Shaping a nanobody against a tetratricopeptide repeat protein

The site on this tetratricopeptide repeat protein from Gammaproteobacteria posed a problem of mixed chemistry. Its largely helical surface set leucine and isoleucine beside acidic and other polar side chains, so a binder had to cover hydrocarbon without stranding charged groups away from water.

Target sequence: MDTIIKQAIELRKEAKYQESRDLLATLLDDEKYAAKAHLHIAWSYDNQGKEQQAIEHYVLSLSGVLSSVERFDALFGLASTYRSLGLYAEALSYFEQTK

Starting nanobody (VHH), 121 residues: QVQLVESGGRLVQTGGSLRLSCAASGDTSNIRAMGWFRQAPGKEREFVAAILVSSGSTYYADSVAGRFTISRDNAKNTVALQMNSLKPEDTAIYYCAALVLLSSVLAKWYWGQGTQVTVSS

A model of the two together, with the target as the first chain:
């Protein structure tokens, strides 16, 4: 399963965003990897400037099993995306949770 | 609900080849990937191979890469697994699987009953 995440990262680097997300979707029914898959899906949407879709997936990643580093990444990504939308109170709230 | 029927499992010798087939029926409209998982005695079910519906791209577990090939045939709800250079470690029940998108953010794998593959030394 780490192989699937690695391949999805390479697809995102190649700007093959939908293929990357389709591959990550194969992990969404696996409790061990679903939160991590959501995080990478959120990053894919962020790279395309699709902030609302990214937010949905950041939130789902934070509701699952993440390492402390992954949790920091999800909170920071969520906060940064809210800031990009001009939603500064929400952004501040999530930046505060990274501390 | 989607139904999956596997076929082709049998006993083969080390170094041999075997082709598994699977047909999906029922509610197939939201299938996003088809694939194969396997479960050896006393072990957890593990991923073997998948093919994405939208792109046709294929993905393999490291343990089978270069030896197994997943393909879709003329009917897009039918998938096959060509298994070459079989090893005793490939002995398992092989499950056909379909990934169904249930919402914009939720996907679930559905499983067939499995077909036994036994590789003798």

Everything said here about structures and binding came from computation rather than measurement. Numbering is sequential along each chain, with no antibody scheme. A script chose the substitutions, all in the binder, and each candidate was compared with its parent, the best design up to that point.

1. L99D was predicted to impair binding severely, and the starting design remained the parent. In CDR3, L99 had rested against the target's A25 and T26, whereas the aspartate variant could not be placed reliably. A carboxylate against those small, uncharged side chains probably lost water without finding a compensating partner.

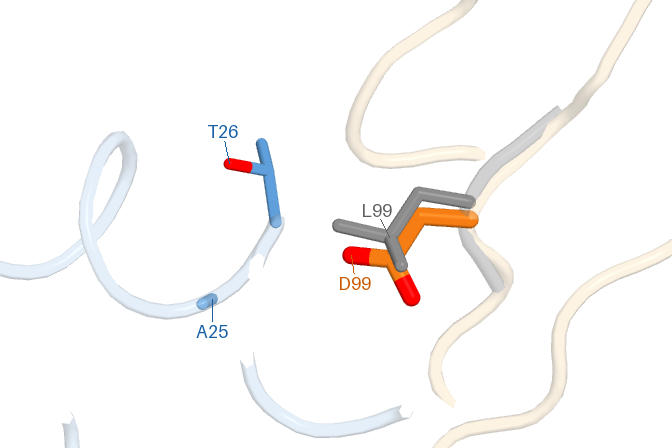
L99D overlaid on the parent's pose near target A25 and T26, with the old side chain gray, the new one orange and target residues blue. In every panel, a dashed line is a polar contact in that particular model; the text follows the consensus of the predictions, so the two can differ.

2. S104N+V105T+W109M was computed to be highly unfavorable and was dropped. In the parent's CDR3, S104 had grazed target E56 and H57, and V105 had lain against H57 and L60. W109 had covered target T26 and hydrogen-bonded to its backbone, while its own backbone bonded to D29. No dependable complex emerged. Methionine lacks the indole's broad face and NH donor, a plausible but unisolated cause.

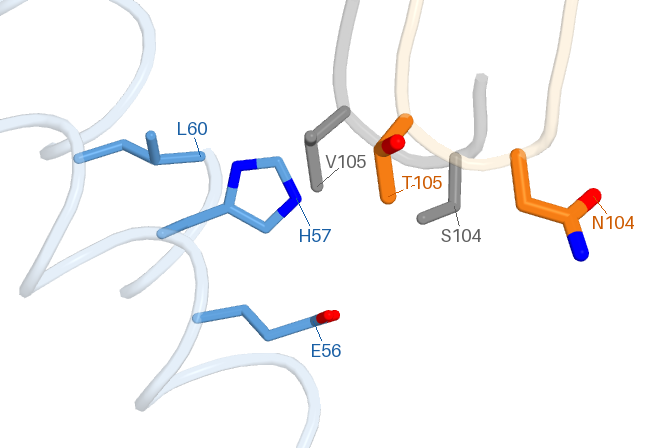
V105T and S104N overlaid on the parent's pose, with target E56, H57 and L60.

3. S55A+Y59V+L99W was predicted to diminish binding sharply, leaving the parent in place. In CDR2, S55 had touched target E19, and Y59 had hydrogen-bonded to that glutamate while lying against Q7 and L23. The variant's position was uncertain. It removed hydroxyls near the acid and put a bulky ring where L99 had met target A25 and T26, and either could have hurt.

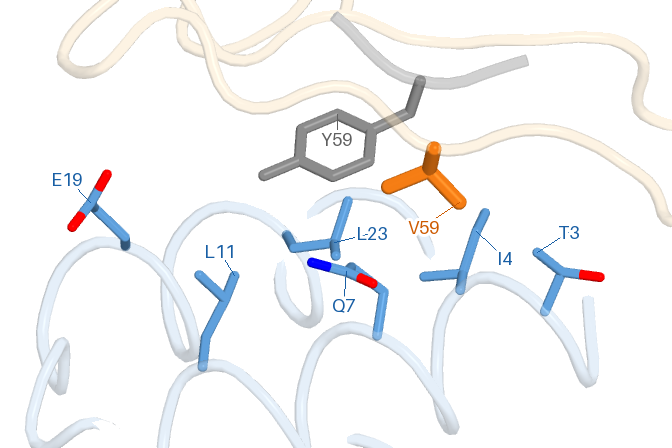
Y59V, with target residues including Q7, E19 and L23.

4. Y59G+L99I+K108R was also predicted to be very harmful and was discarded, with no trustworthy binding mode. Glycine erased the tyrosine's contacts with target Q7, E19 and L23, and isoleucine moved the branch point of the side chain facing A25 and T26. Arginine preserved the charge that K108 of CDR3 had held against target D29, making it the least obvious suspect.

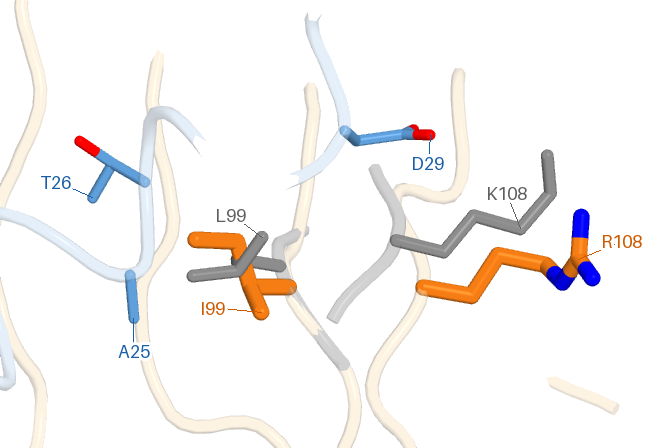
L99I and K108R overlaid on the parent's pose, with target A25, T26 and D29.

5. L52V+Y59F+L99I was computed to be strongly unfavorable and went no further. L52 of CDR2 had nestled against target D22 and L23, and valine shortened its reach. Phenylalanine kept the ring at 59 but lost the hydroxyl for target E19, while position 99 again changed shape. That such conservative substitutions together left no credible complex suggested a need for close fit beyond hydrophobicity.

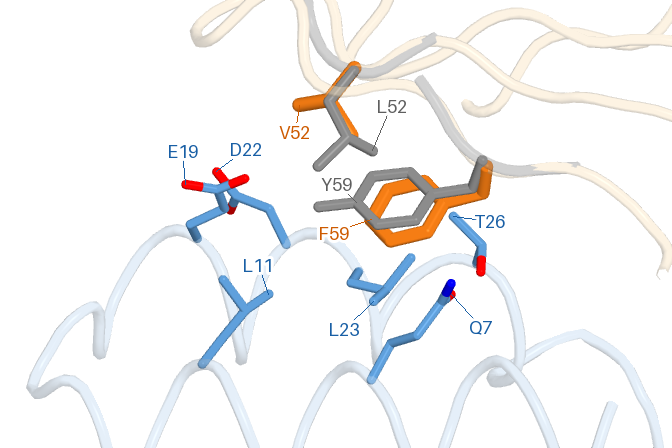
Y59F and L52V overlaid on the parent's pose, with target residues including E19, D22 and L23.

6. M34V+V100R+V105T was predicted to improve binding, and this candidate became the parent. Neither position 34 in CDR1 nor 100 in CDR3 touched the target consistently, before or after. T105 kept the valine's contacts with target H57 and L60, and framework D62 gained a hydrogen bond to target T3. Threonine's similar shape and greater polarity may have suited that mixed patch, but the contacts did not reveal which substitution helped.

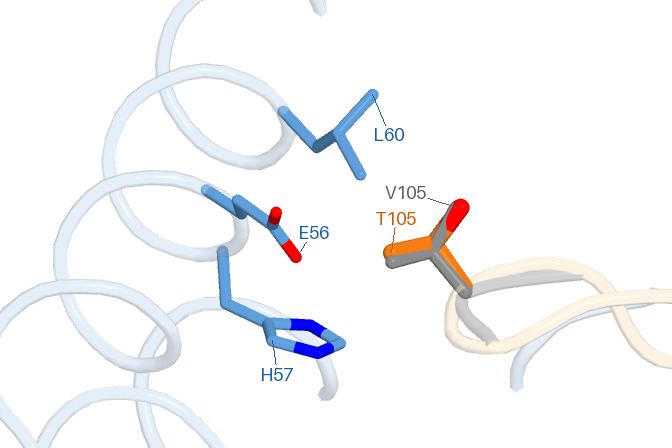
V105T, with target E56, H57 and L60.

7. L52E+S57H+W109Y was predicted to impair binding greatly, so candidate 6 stayed the parent. The model could not settle on a placement. Glutamate brought negative charge to where L52 had met target D22 and L23, which probably caused repulsion. Histidine also replaced the CDR2 serine that had hydrogen-bonded to target E19, and tyrosine may have been unable to reproduce the indole's fit against T26.

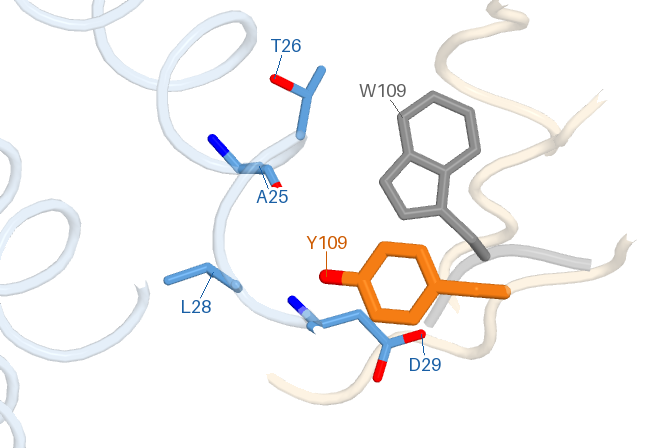
W109Y overlaid on the parent's pose, with target A25, T26, L28 and D29.

8. K108R was predicted to be harmless but no real help, and it was not kept. Lysine had leaned on target D29, whereas arginine only brushed it, and binder S55 gained a hydrogen bond to target E19. Either cation appeared acceptable beside this loop aspartate, which pointed to the other substitutions as the trouble in candidate 4.

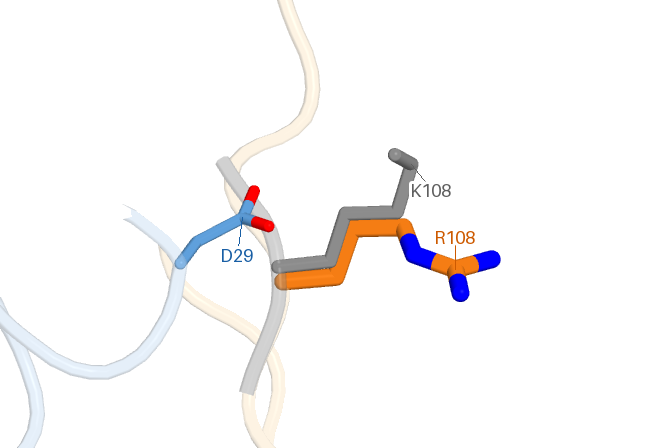
K108R, with target D29.

9. L52V+S55I+K108I was computed to be very unfavorable and was set aside. Its docking was too uncertain to read new contacts. Besides shortening the leucine against target D22 and L23, it put hydrocarbon where S55 had met E19 and K108 had met D29, plausibly depriving both target acids of polar company.

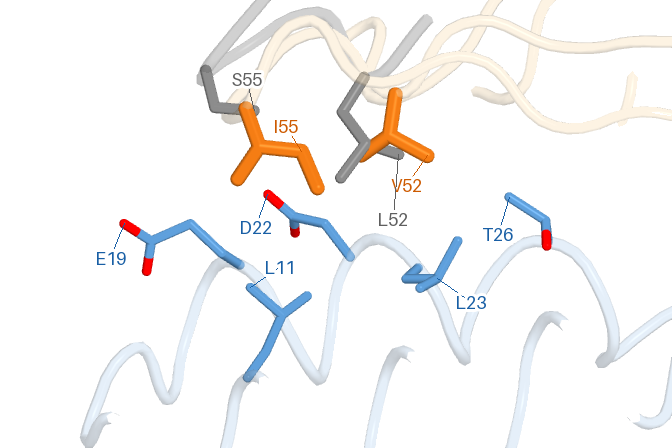
L52V and S55I, with target residues including E19, D22 and L23.

10. L52I+T105P+K108G was predicted to diminish binding heavily, and the parent stood. No reliable arrangement was found. Isoleucine reshaped the contact with target D22 and L23, proline constrained the backbone where T105 had met H57 and L60, and glycine removed the cation beside D29. Together, the proline and glycine may also have distorted CDR3.

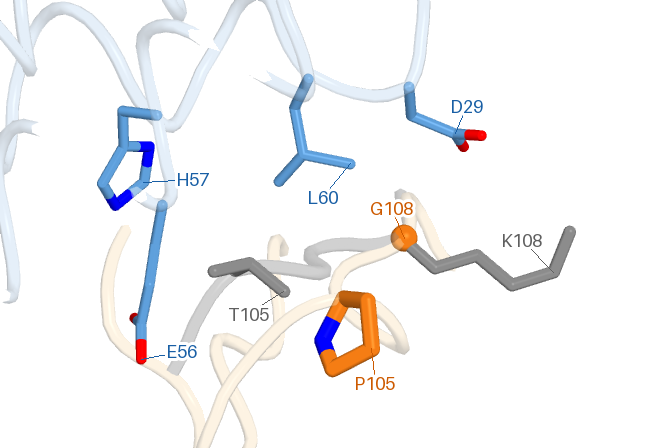
T105P and K108G overlaid on the parent's pose, with target D29, E56, H57 and L60.

11. S55N+L99I+K108E was predicted to be severely harmful and was abandoned, again without a convincing complex. Glutamate reversed the charge next to target D29, a likely source of repulsion. However, asparagine also enlarged the residue beside target E19, and isoleucine again replaced the leucine against A25 and T26, so the blame could not be assigned.

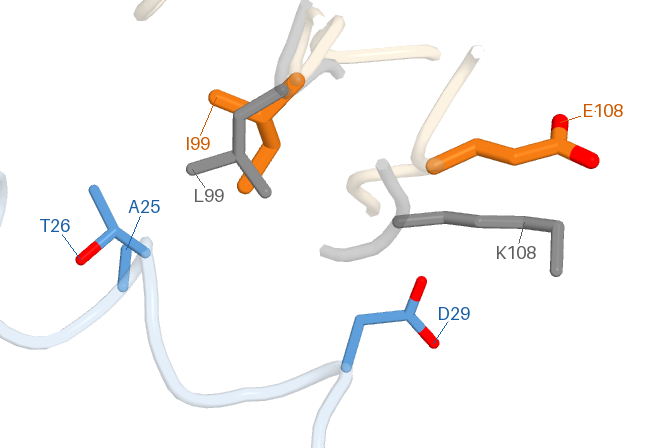
L99I and K108E overlaid on the parent's pose, with target A25, T26 and D29.

12. R32F+S57N+R100V was computed to be deeply unfavorable and was not adopted. Binder R32 in CDR1 had only skimmed target D22, S57 had hydrogen-bonded to E19, and R100 had lacked a lasting contact. The variant had no well-defined placement. Removing two arginines opposite an acidic surface, or adding bulk at 32 and 57, could have been responsible.

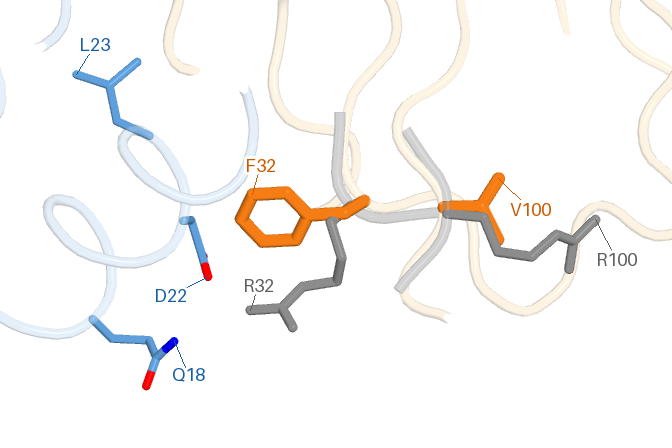
R32F and R100V overlaid on the parent's pose, with target Q18, D22 and L23.

13. S57Y was predicted to impair binding, so the parent was retained. The tyrosine traded serine's hydrogen bond to target E19 for one to Q7 and a contact with L11, while binder Y59 picked up target I4. Meanwhile, binder S54 lost its hydrogen bond to target D22, and Y59 lost its bond to E19. The large ring seemed to shift CDR2 off these acids, at a cost its new contacts did not repay.

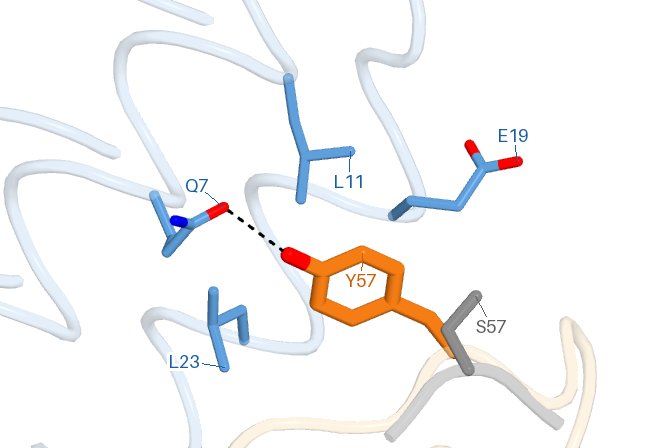
S57Y, with target Q7, L11, E19 and L23.

14. R32Y+S104L+L106K was predicted to diminish binding drastically and was passed over. Binder R32 had only fringed target D22, S104 had done likewise at E56 and H57, and L106 in CDR3 had made no persistent contact. Such light contacts did not explain why no firm binding mode remained, although crowding or altered loop shape was possible.

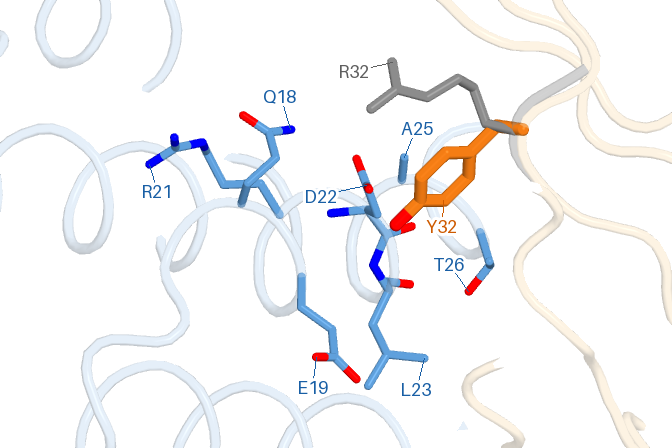
R32Y overlaid on the parent's pose, with target residues including Q18, D22 and A25.

15. S54R was predicted to boost binding and was carried forward as the new parent. This CDR2 serine had hydrogen-bonded to target D22. Arginine formed a salt bridge with the same aspartate and also lay against target Q18. The gain belonged to this substitution alone, and probably came from pairing opposite charges while the longer side chain covered more of the helix.

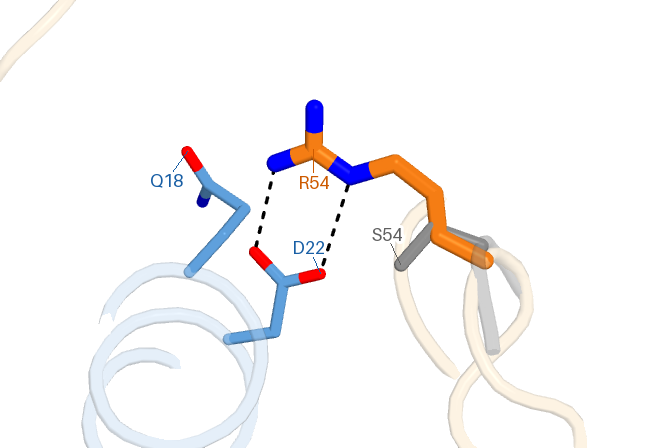
S54R, with target Q18 and D22.

16. R32S+S57G+K108R was predicted to be helpful, and it became the parent in turn. Binder S32 gave up the arginine's faint contact with target D22, G57 merely grazed E19, and R108 stayed against D29. Binder S55 now hydrogen-bonded to target E19, as in candidate 8, and Y59 reached L11. Smaller residues may have let CDR2 settle closer. K108R alone had been neutral in an earlier parent, but no substitution could be credited individually here.

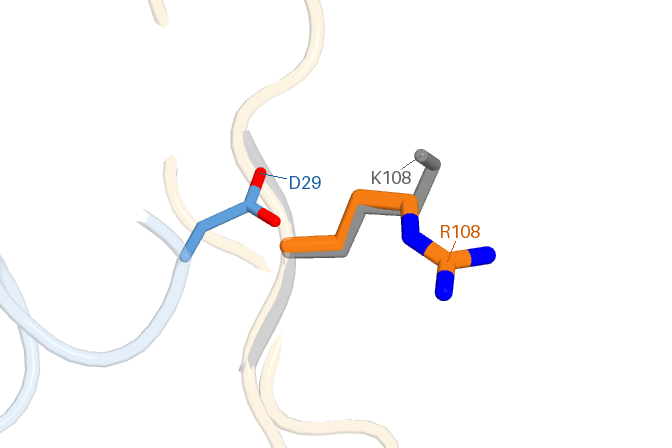
K108R, with target D29.

17. A33G+S104R+R108L was computed to be highly unfavorable, leaving candidate 16 as the parent. A33 in CDR1 had lightly touched target T26, S104 had sat at the edge of E56 and H57, and R108 had met D29. The variant could not be positioned with confidence. Arginine near target E56 looked complementary, but its bulk, a looser CDR1 or the lost cation at 108 may have outweighed any attraction.

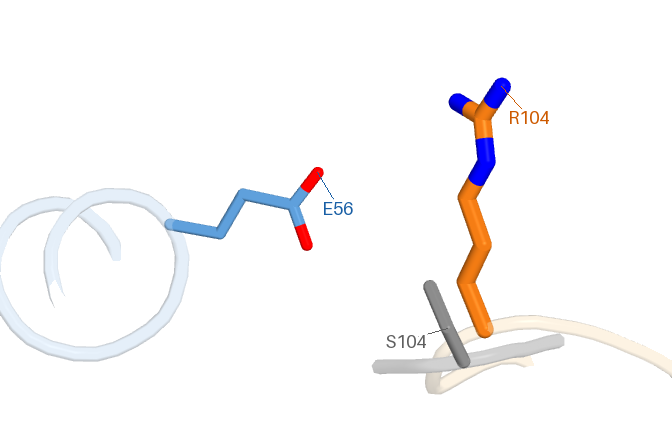
S104R overlaid on the parent's pose, with target E56.

18. Y59Q+L101Y+A107F was predicted to impair binding profoundly and was rejected, with no dependable model of the complex. Glutamine could still donate a hydrogen bond to target E19, but lacked the ring that had spanned Q7, L11 and L23. In CDR3, L101 had brushed target A25, and A107 had brushed A25, L28 and D29, so aromatic replacements may have lacked room.

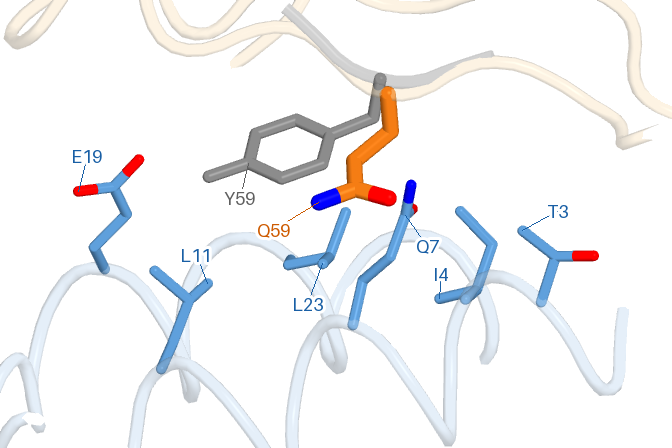
Y59Q overlaid on the parent's pose, with target residues including Q7, L11, E19 and L23.

19. R54E+L99A+S104R was predicted to be very harmful, and the parent was unchanged. The placement was again unreliable. Glutamate replaced the salt-bridging arginine with a charge likely to repel target D22, alanine removed most of the side chain against A25 and T26, and arginine again added bulk near E56 and H57. Their separate costs were unknown.

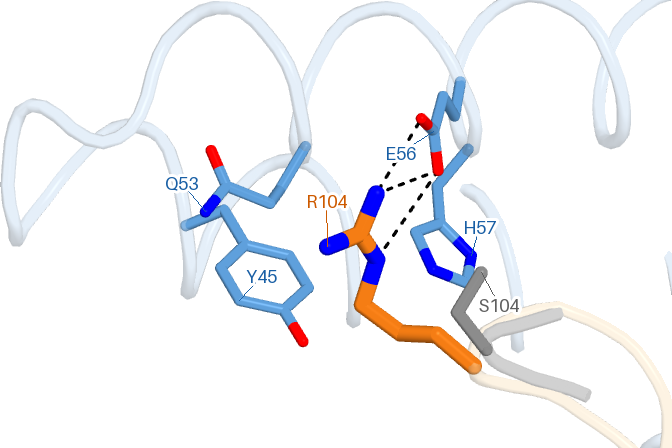
S104R, with target Y45, Q53, E56 and H57.

Candidate 16 was the best design overall, and was predicted to bind far better than the start. It carried R32S+M34V+S54R+S57G+V100R+V105T+K108R, and its interface was modelled with confidence.

Final sequence: QVQLVESGGRLVQTGGSLRLSCAASGDTSNISAVGWFRQAPGKEREFVAAILVRSGGTYYADSVAGRFTISRDNAKNTVALQMNSLKPEDTAIYYCAALRLLSSTLARWYWGQGTQVTVSS

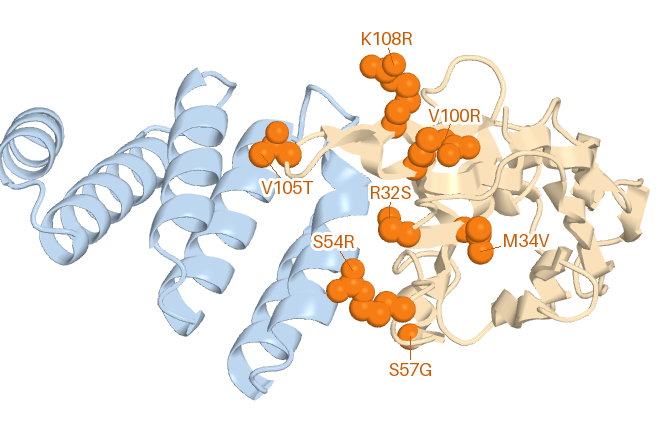
The whole final complex, with the target pale blue, the binder pale orange and side chains that differ from the start as orange spheres.

The predictions favored a binder that met the target's acids with cations and hydrogen-bond donors: arginine at 54 for D22, the hydroxyls of S55 and Y59 for E19, and lysine or arginine at 108 beside D29. They also favored keeping the close-fitting side chains, with L52 on target D22 and L23, the Y59 ring across Q7, L11 and L23, L99 on A25 and T26, and W109 on T26. Of these, only L99 was changed in isolation. Threonine or valine at 105 suited target H57 and L60. The framework completed the interface, with F47 on target M1 and I4, D62 bonded to T3, and E44 salt-bridged to K32.

The predictions argued against aspartate at 99 and bulk at 57, where serine or glycine served. More tentatively, because the substitutions came in groups, they disfavored acids at 52, 54 and 108, larger residues at 104, aromatics at 32, and even conservative replacements of L52, Y59, L99 or W109.